User: The target is a DUF6879 domain-containing protein from Pseudonocardiaceae, and the binder is a nanobody. Each chain is numbered sequentially as shown.
Target sequence: MTPDEYFADHAENFWRTDDSGCWKLERQQHFVESGDTSWDAFTAGDWPKALRLLEERRQKVADYEKRIARHGFEVRRVRVVEEPISPYLLWELNSLHIRRQVGGKIRVVDGAAAADLEREEVLPELFILGRKVIYQVLYTENGELEGARKSEDPGLIHHWTATVRRLYDDGEDLRTFFAREVAGRRLSPTC
Starting nanobody, the first reference: QVQLVETGGGLVQAGGSLRLSCAASGRSFDFLTMAWFRQAPGTEREFVALINRLGDTIYADSVKGRFVISRDNDKNMAYLQMNSLKSEDTAIYYCGAVYFVPSSLRLRPSAYKYWGQGTQVTVSS

This is the structural model for those sequences.
Amino acid sequence: MTPDEYFADHAENFWRTDDSGCWKLERQQHFVESGDTSWDAFTAGDWPKALRLLEERRQKVADYEKRIARHGFEVRRVRVVEEPISPYLLWELNSLHIRRQVGGKIRVVDGAAAADLEREEVLPELFILGRKVIYQVLYTENGELEGARKSEDPGLIHHWTATVRRLYDDGEDLRTFFAREVAGRRLSPTC
Amino acid sequence: QVQLVETGGGLVQAGGSLRLSCAASGRSFDFLTMAWFRQAPGTEREFVALINRLGDTIYADSVKGRFVISRDNDKNMAYLQMNSLKSEDTAIYYCGAVYFVPSSLRLRPSAYKYWGQGTQVTVSS
């Protein structure tokens, strides 16, 4: 699927998610956030503007989380974080922290735990919609979205749901991780 | 498939205000980037404003400070509040939408997949 096809298909299926909920696994340490104005400010080196733009989203993110709750399912995210925390991740963790504060379910898995699992099975970028749809999201080495591979195979969905659930259950709540490792840190445009 | 219908166009005196609405079909509105474009006779379709699925907004320089784009995801609506209207704002206004658009292409009409039929805005002196 191309990027546009992936987003269209995801949009058609997302609000039909069953009570198994959604599971998202983010393994890569950087992505290009095309179309995100806070990302544009971040890449231009304007950290105060990037943070202000993230804060301005708080109510819309809260409304989105309330809408998910009204549909009767949950969205759980596992974010793998390697040390040292990349500039992209400092930006993304500020965005995810806002989502966590307004009801999003987000846990952090350290890079060493992820690497241990990867000795047996590569961890893909995943978005799972209930029991019926799994997307492997595809990115370039530079973190640009290339599209996705879609599957409706129940065996594949069960396998990856169990894997992401295990990572989530062993993960650290983002609020705790953020307070310890991220809060008060300033991005340097010259890193 | 997404269907878009604009309403709210009309005749207004310079300095006046008008609010355009764009109704979208389906359950996928939350994930769309919504945009307004306009076209005056003898010109190409011109970017006016966009609002992405995150609520970020971008405005053309010619309308910045006068126009406000917004969205209501519960009602599947996008809006364009047009204030301090000028005669040069006279055009057909089109609502456009797309699920994914790179930052480099987001101001281009060719990047948008779904379009309304347009609504005429006429600003009299």
What does the binding site look like?

Reply: It is mostly helical and mixed in character. Target residues F7, A8, A11, F14 and W15 form a greasy, aromatic area; D4, D36, D40, R57, R67 and R70 supply charge, and S34 and G35 lie in a loop. All three CDRs of the nanobody make contacts. Everything here, structures and binding outcomes alike, is computed; nothing has been measured.

User: Start in CDR2. Compared with the reference, does the G55R variant have improved binding to the target?

Reply: No, predicted binding declines. G55 barely meets the target's K60. R55 packs against K60 and adds a backbone hydrogen bond to it, but the neighbouring D56 loses its hydrogen bond to the backbone of the target's T37. A likely reason is that arginine brings positive charge up to a lysine. The reference keeps G55.

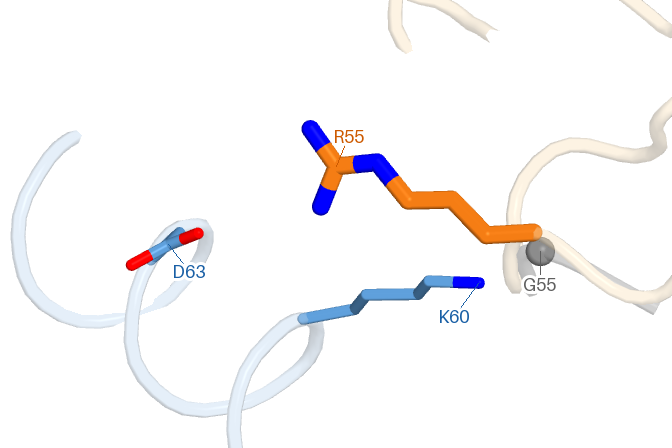
G55R beside target residues K60 and D63, with the old side chain in gray, the new one in orange and the target in blue. Only one of the repeated predictions is pictured each time, with dashes for its possible hydrogen bonds; only those that persist from model to model count as bonds in the text.

User: Next, CDR3. What is the effect of F100L on the affinity of the binder for the target?

Reply: There is no discernible effect on predicted affinity. F100 packs against the target's P3 and F7; L100 keeps only F7. The salt bridge between the binder's K113 and the target's D4 also disappears. Leucine is still hydrophobic, which may help it stand in here, though the contacts alone would suggest some cost. F100 stays.

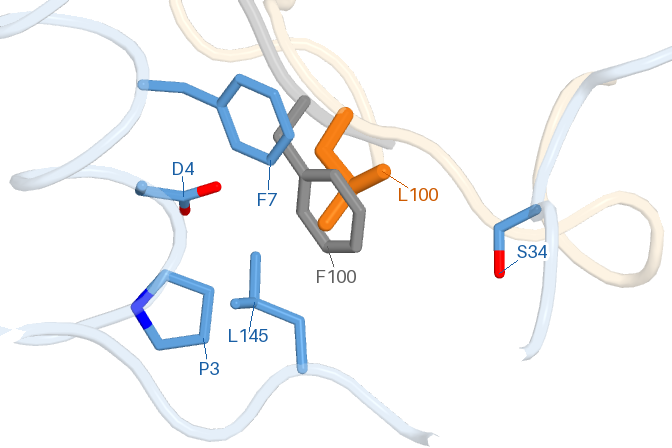
F100L with target residues P3, D4, F7, S34 and L145.

User: Is the S103K variant, also in CDR3, worth pursuing for binding?

Reply: Not for binding; it is predicted to be unchanged. S103 makes a backbone hydrogen bond to the target's S34, and its side chain bonds to the backbone of G35. K103 instead packs on both and forms a salt bridge with the target's D40. Meanwhile the binder's R106 loses its own bridge to D40, so the substitution probably trades one charge pairing for another. S103 is retained.

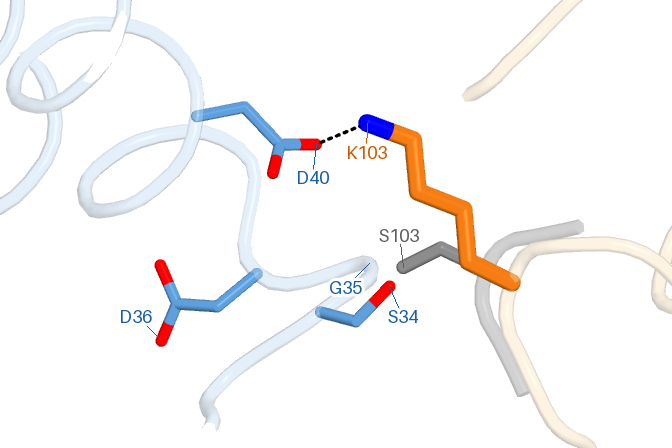
S103K with target residues S34, G35, D36 and D40.

User: That brings up R106 itself. Does the R106H variant bind the target more tightly than the reference does?

Reply: No, just as tightly, by prediction. R106 forms a salt bridge with the target's D40, while H106 has no steady contact with the target. The inference is that this bridge contributes little to the predicted binding. The reference keeps R106.

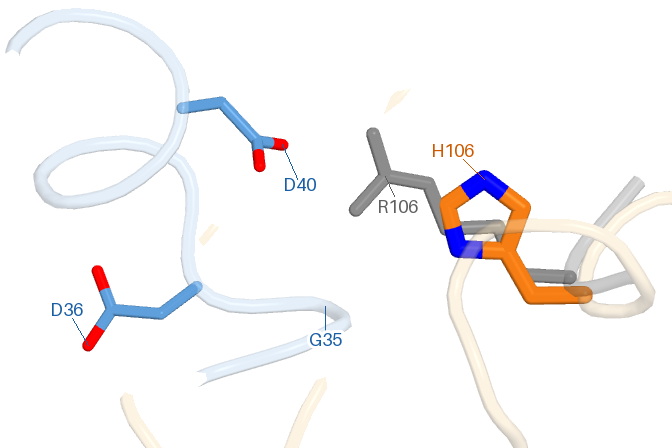
R106H with target residues G35, D36 and D40.

User: Back to CDR2. Does D56S strengthen how the binder holds onto the target?

Reply: No, binding is predicted to get much weaker. D56 forms a salt bridge with the target's R57, packs on T37 and hydrogen-bonds to both its side chain and its backbone, despite sitting near the like-charged D36. S56 cannot be placed with confidence, so its contacts are uncertain. Serine has no charge to pair with R57, which probably accounts for part of the large loss. D56 stays.

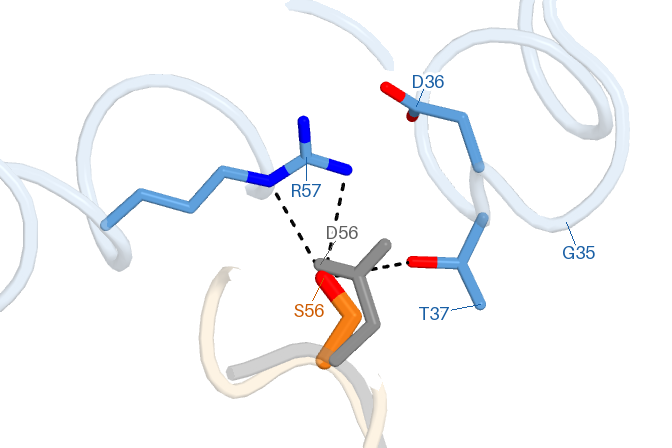
D56S with target residues G35, D36, T37 and R57.

User: True or false: relative to the reference, R53K in CDR2 would favor binding to the target.

Reply: False; predicted binding would be unaffected. R53 only grazes the target's F7, and K53 does the same. The substitution also preserves the positive charge, so little changes at the interface. R53 remains in the reference.

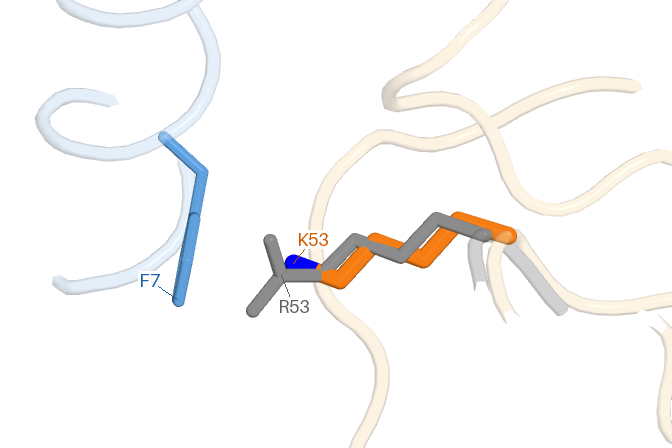
R53K with target residue F7.

User: Over to the CDR3 tip. Compared with the reference, does the P102T variant have improved binding?

Reply: Yes, predicted binding improves. P102 scarcely reaches the target's S34, whereas T102 packs against it. Threonine's small polar side chain may suit a serine neighbour better than proline does. The salt bridge from the binder's K113 to the target's D4 is lost, however, so the contacts explain the gain only partly. P102T is carried forward, and the reference now has T102.

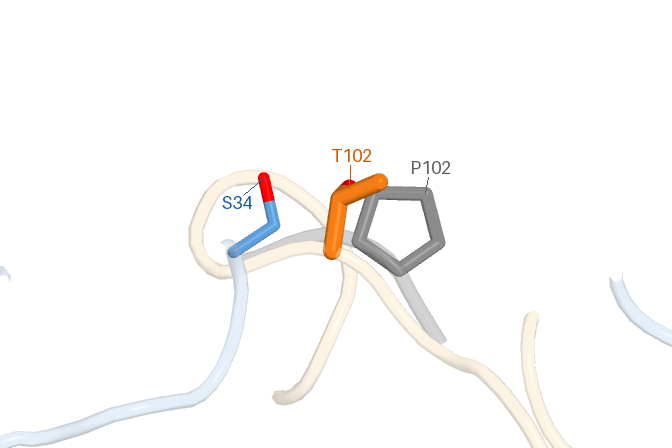
P102T with target residue S34.

User: With T102 in place, what is the effect of S28A, in CDR1, on affinity for the target?

Reply: No discernible effect on affinity is expected. S28 and A28 both pack on the target's A11, and the K113–D4 salt bridge reappears. The serine hydroxyl makes no listed contact, so losing it probably matters little. S28 stays.

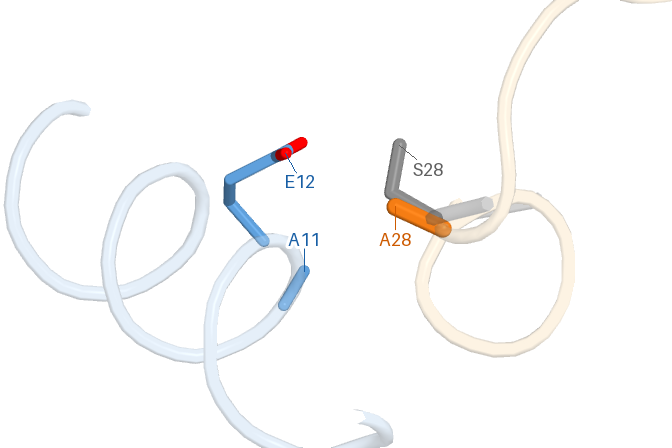
S28A with target residues A11 and E12.

User: Position 100 again, this time with the ring kept. Is the F100Y variant worth pursuing for binding?

Reply: Yes, it is predicted to bind better. F100 packs on the target's P3, F7 and L145, and Y100 retains all three. Elsewhere, the binder's D30 packs on R67, S103 regains its backbone hydrogen bond to S34, and K113 pairs with D4 again. Tyrosine probably works because it keeps the aromatic ring, but its hydroxyl has no listed bond of its own, so the source of the gain is uncertain. F100Y joins T102 in the reference.

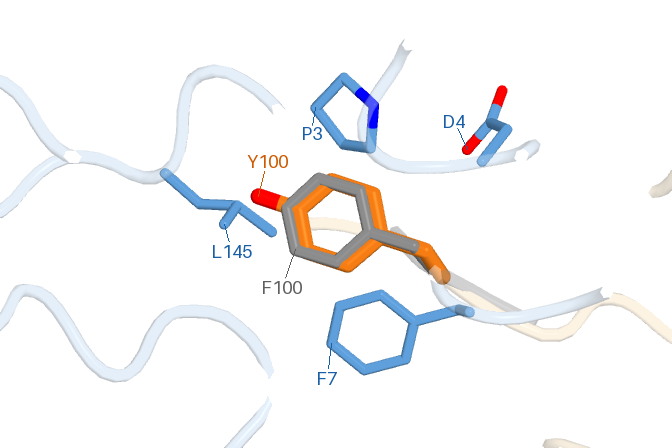
F100Y with target residues P3, D4, F7 and L145.

User: Now CDR1. Does the D30P variant bind the target more tightly than the reference does?

Reply: No, it is predicted to bind far less tightly. D30 packs on the target's W15 and R67 and forms a salt bridge with R67. P30 barely brushes R67. The binder's R27 picks up contacts with W15, and F31 packs on Y64, but these do not rescue the variant. Proline's side chain can neither pair with a charge nor hydrogen-bond, a likely contributor to the loss. D30 stays.

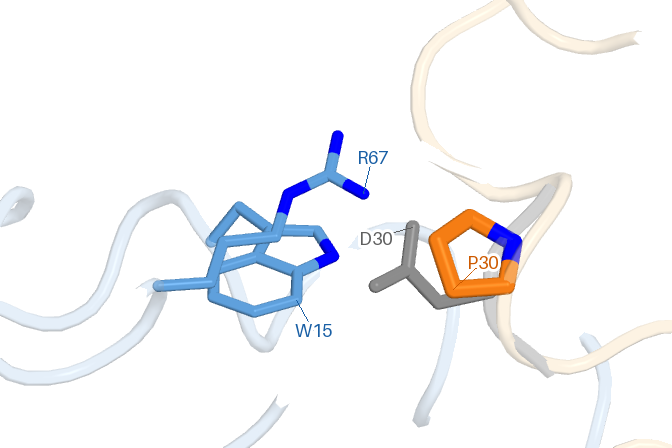
D30P with target residues W15 and R67.

User: And D30N at the same position: does it strengthen how the binder holds onto the target?

Reply: Yes, it is predicted to strengthen binding. D30's salt bridge with the target's R67 goes, but N30 still packs on W15 and now hydrogen-bonds to it. R27 adds a backbone hydrogen bond to W15, F31 packs on Y64, and Y100 packs on D4. Asparagine is uncharged yet polar, so it can plausibly serve W15 in a way proline cannot. D30N is carried forward alongside T102 and Y100.

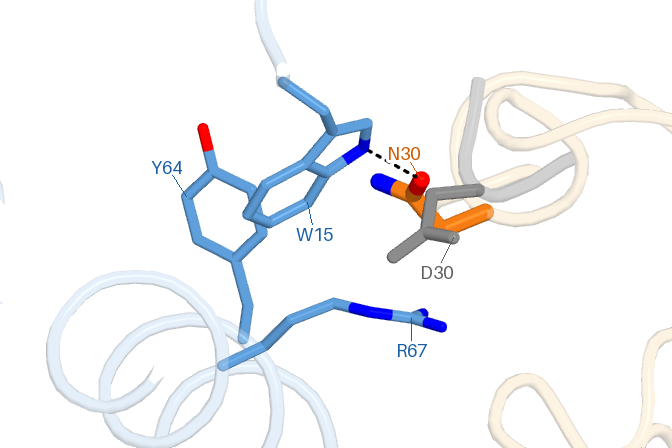
D30N with target residues W15, Y64 and R67.

User: True or false: relative to this reference, S110D in CDR3 would favor binding to the target.

Reply: False; binding would be unaffected, according to the prediction. Neither S110 nor D110 has a steady contact with the target. The added negative charge seems to have no close partner there. S110 stays.

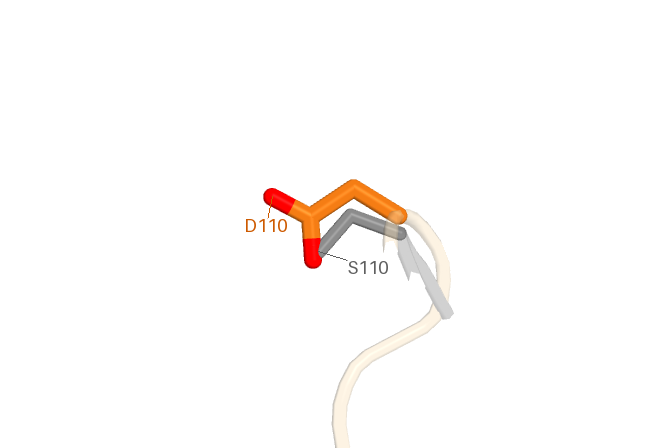
S110D, with no target residue close enough to be drawn.

User: Return to position 103. Compared with the reference, does the S103I variant have improved binding?

Reply: No, predicted binding declines. S103 now hydrogen-bonds to the target's D40 as well as to S34 and the G35 backbone. I103 barely touches G35. Contacts made by the binder's N52, N73 and D74 also vanish, though R27, S28 and N30 gain hydrogen bonds. Isoleucine's side chain cannot hydrogen-bond, which probably suits this polar spot poorly. S103 is kept.

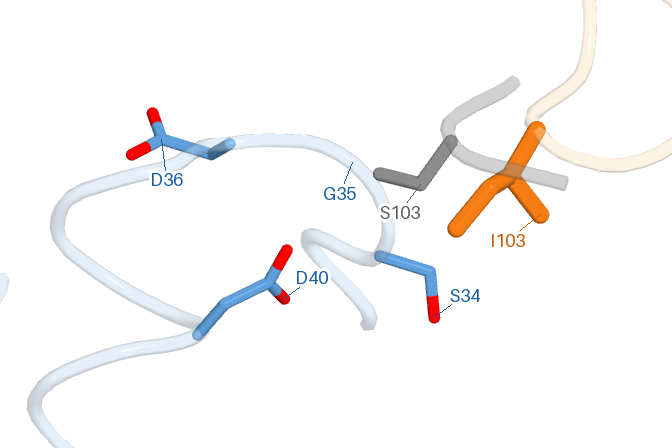
S103I with target residues S34, G35, D36 and D40.

User: What is the effect of F31Y, in CDR1, on the affinity of the binder for the target?

Reply: Affinity is predicted to decrease sharply. F31 packs on the target's H10, A11, F14, W15 and Y64. Y31 keeps H10 and A11 and hydrogen-bonds to Y64, but loses its packing on F14 and W15; N30 also stops packing on W15. A likely reason is that the added hydroxyl is unwelcome in this largely aromatic pocket. F31 stays.

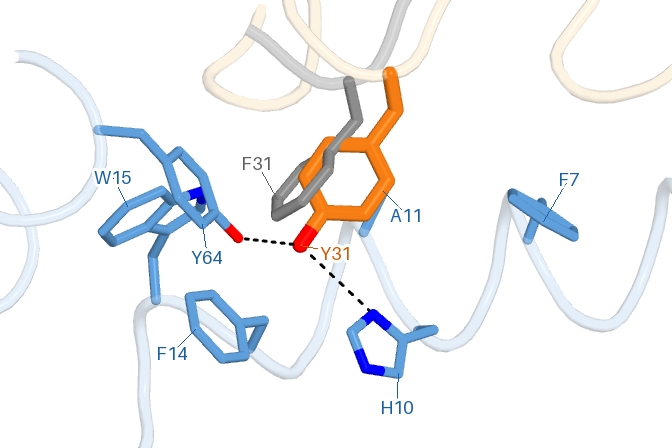
F31Y with target residues F7, H10, A11, F14, W15 and Y64.

User: In CDR2, is the L54Y variant worth pursuing for binding?

Reply: Not for binding; it is predicted to be unchanged. L54 packs on the target's D36 and R57, while Y54 keeps only R57. D56 and N73 each lose a hydrogen bond, but R27 and N30 gain bonds to R67, and R71 packs on K60. These shifts may roughly offset one another. L54 remains.

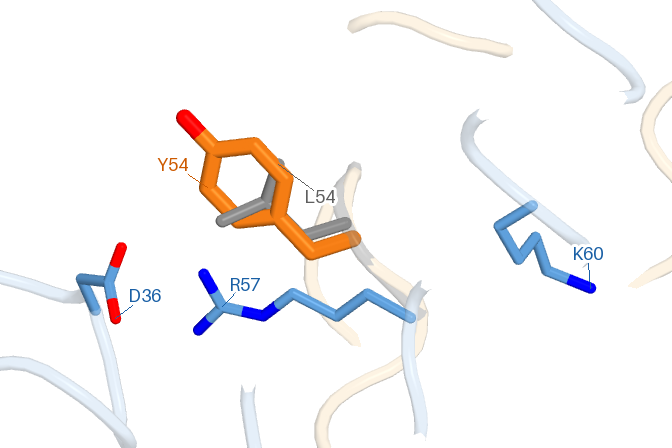
L54Y with target residues D36, R57 and K60.

User: Which design is the overall best, then?

Reply: It is the reference carrying P102T, F100Y and D30N, predicted to bind far better than the starting nanobody.
Best design: QVQLVETGGGLVQAGGSLRLSCAASGRSFNFLTMAWFRQAPGTEREFVALINRLGDTIYADSVKGRFVISRDNDKNMAYLQMNSLKSEDTAIYYCGAVYYVTSSLRLRPSAYKYWGQGTQVTVSS

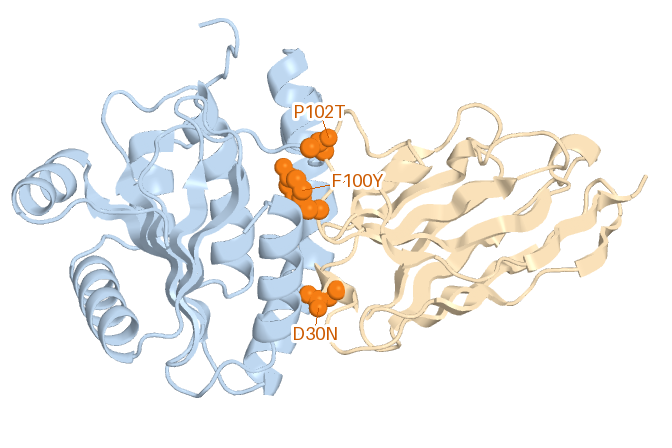
The whole complex, with the target in pale blue, the binder in pale orange and the side chains that differ from the start as orange spheres.

User: What does this target want from a binder?

Reply: The predictions favor a hydrophobic, aromatic anchor at position 31, where phenylalanine fills the pocket around the target's F14 and W15 and even tyrosine is costly. Position 56 appears to want aspartate, facing R57 and T37; serine is a poor replacement. At position 30, an uncharged polar asparagine beside W15 is favored over aspartate, and proline should be avoided.

In CDR3, position 100 favors an aromatic ring against P3 and F7, with tyrosine ahead of phenylalanine; leucine merely matched phenylalanine in the starting design. Position 102 favors threonine over proline near S34. Position 103 wants a side chain able to make polar contacts: serine or lysine serves, but isoleucine does not.

Avoid arginine at position 55, close to K60. Positions 28, 53, 54, 106 and 110 tolerated the single substitutions tried, so they look less decisive, although other side chains there remain untested. A visible contact is not proof of importance either: the R106 salt bridge could go at no predicted cost.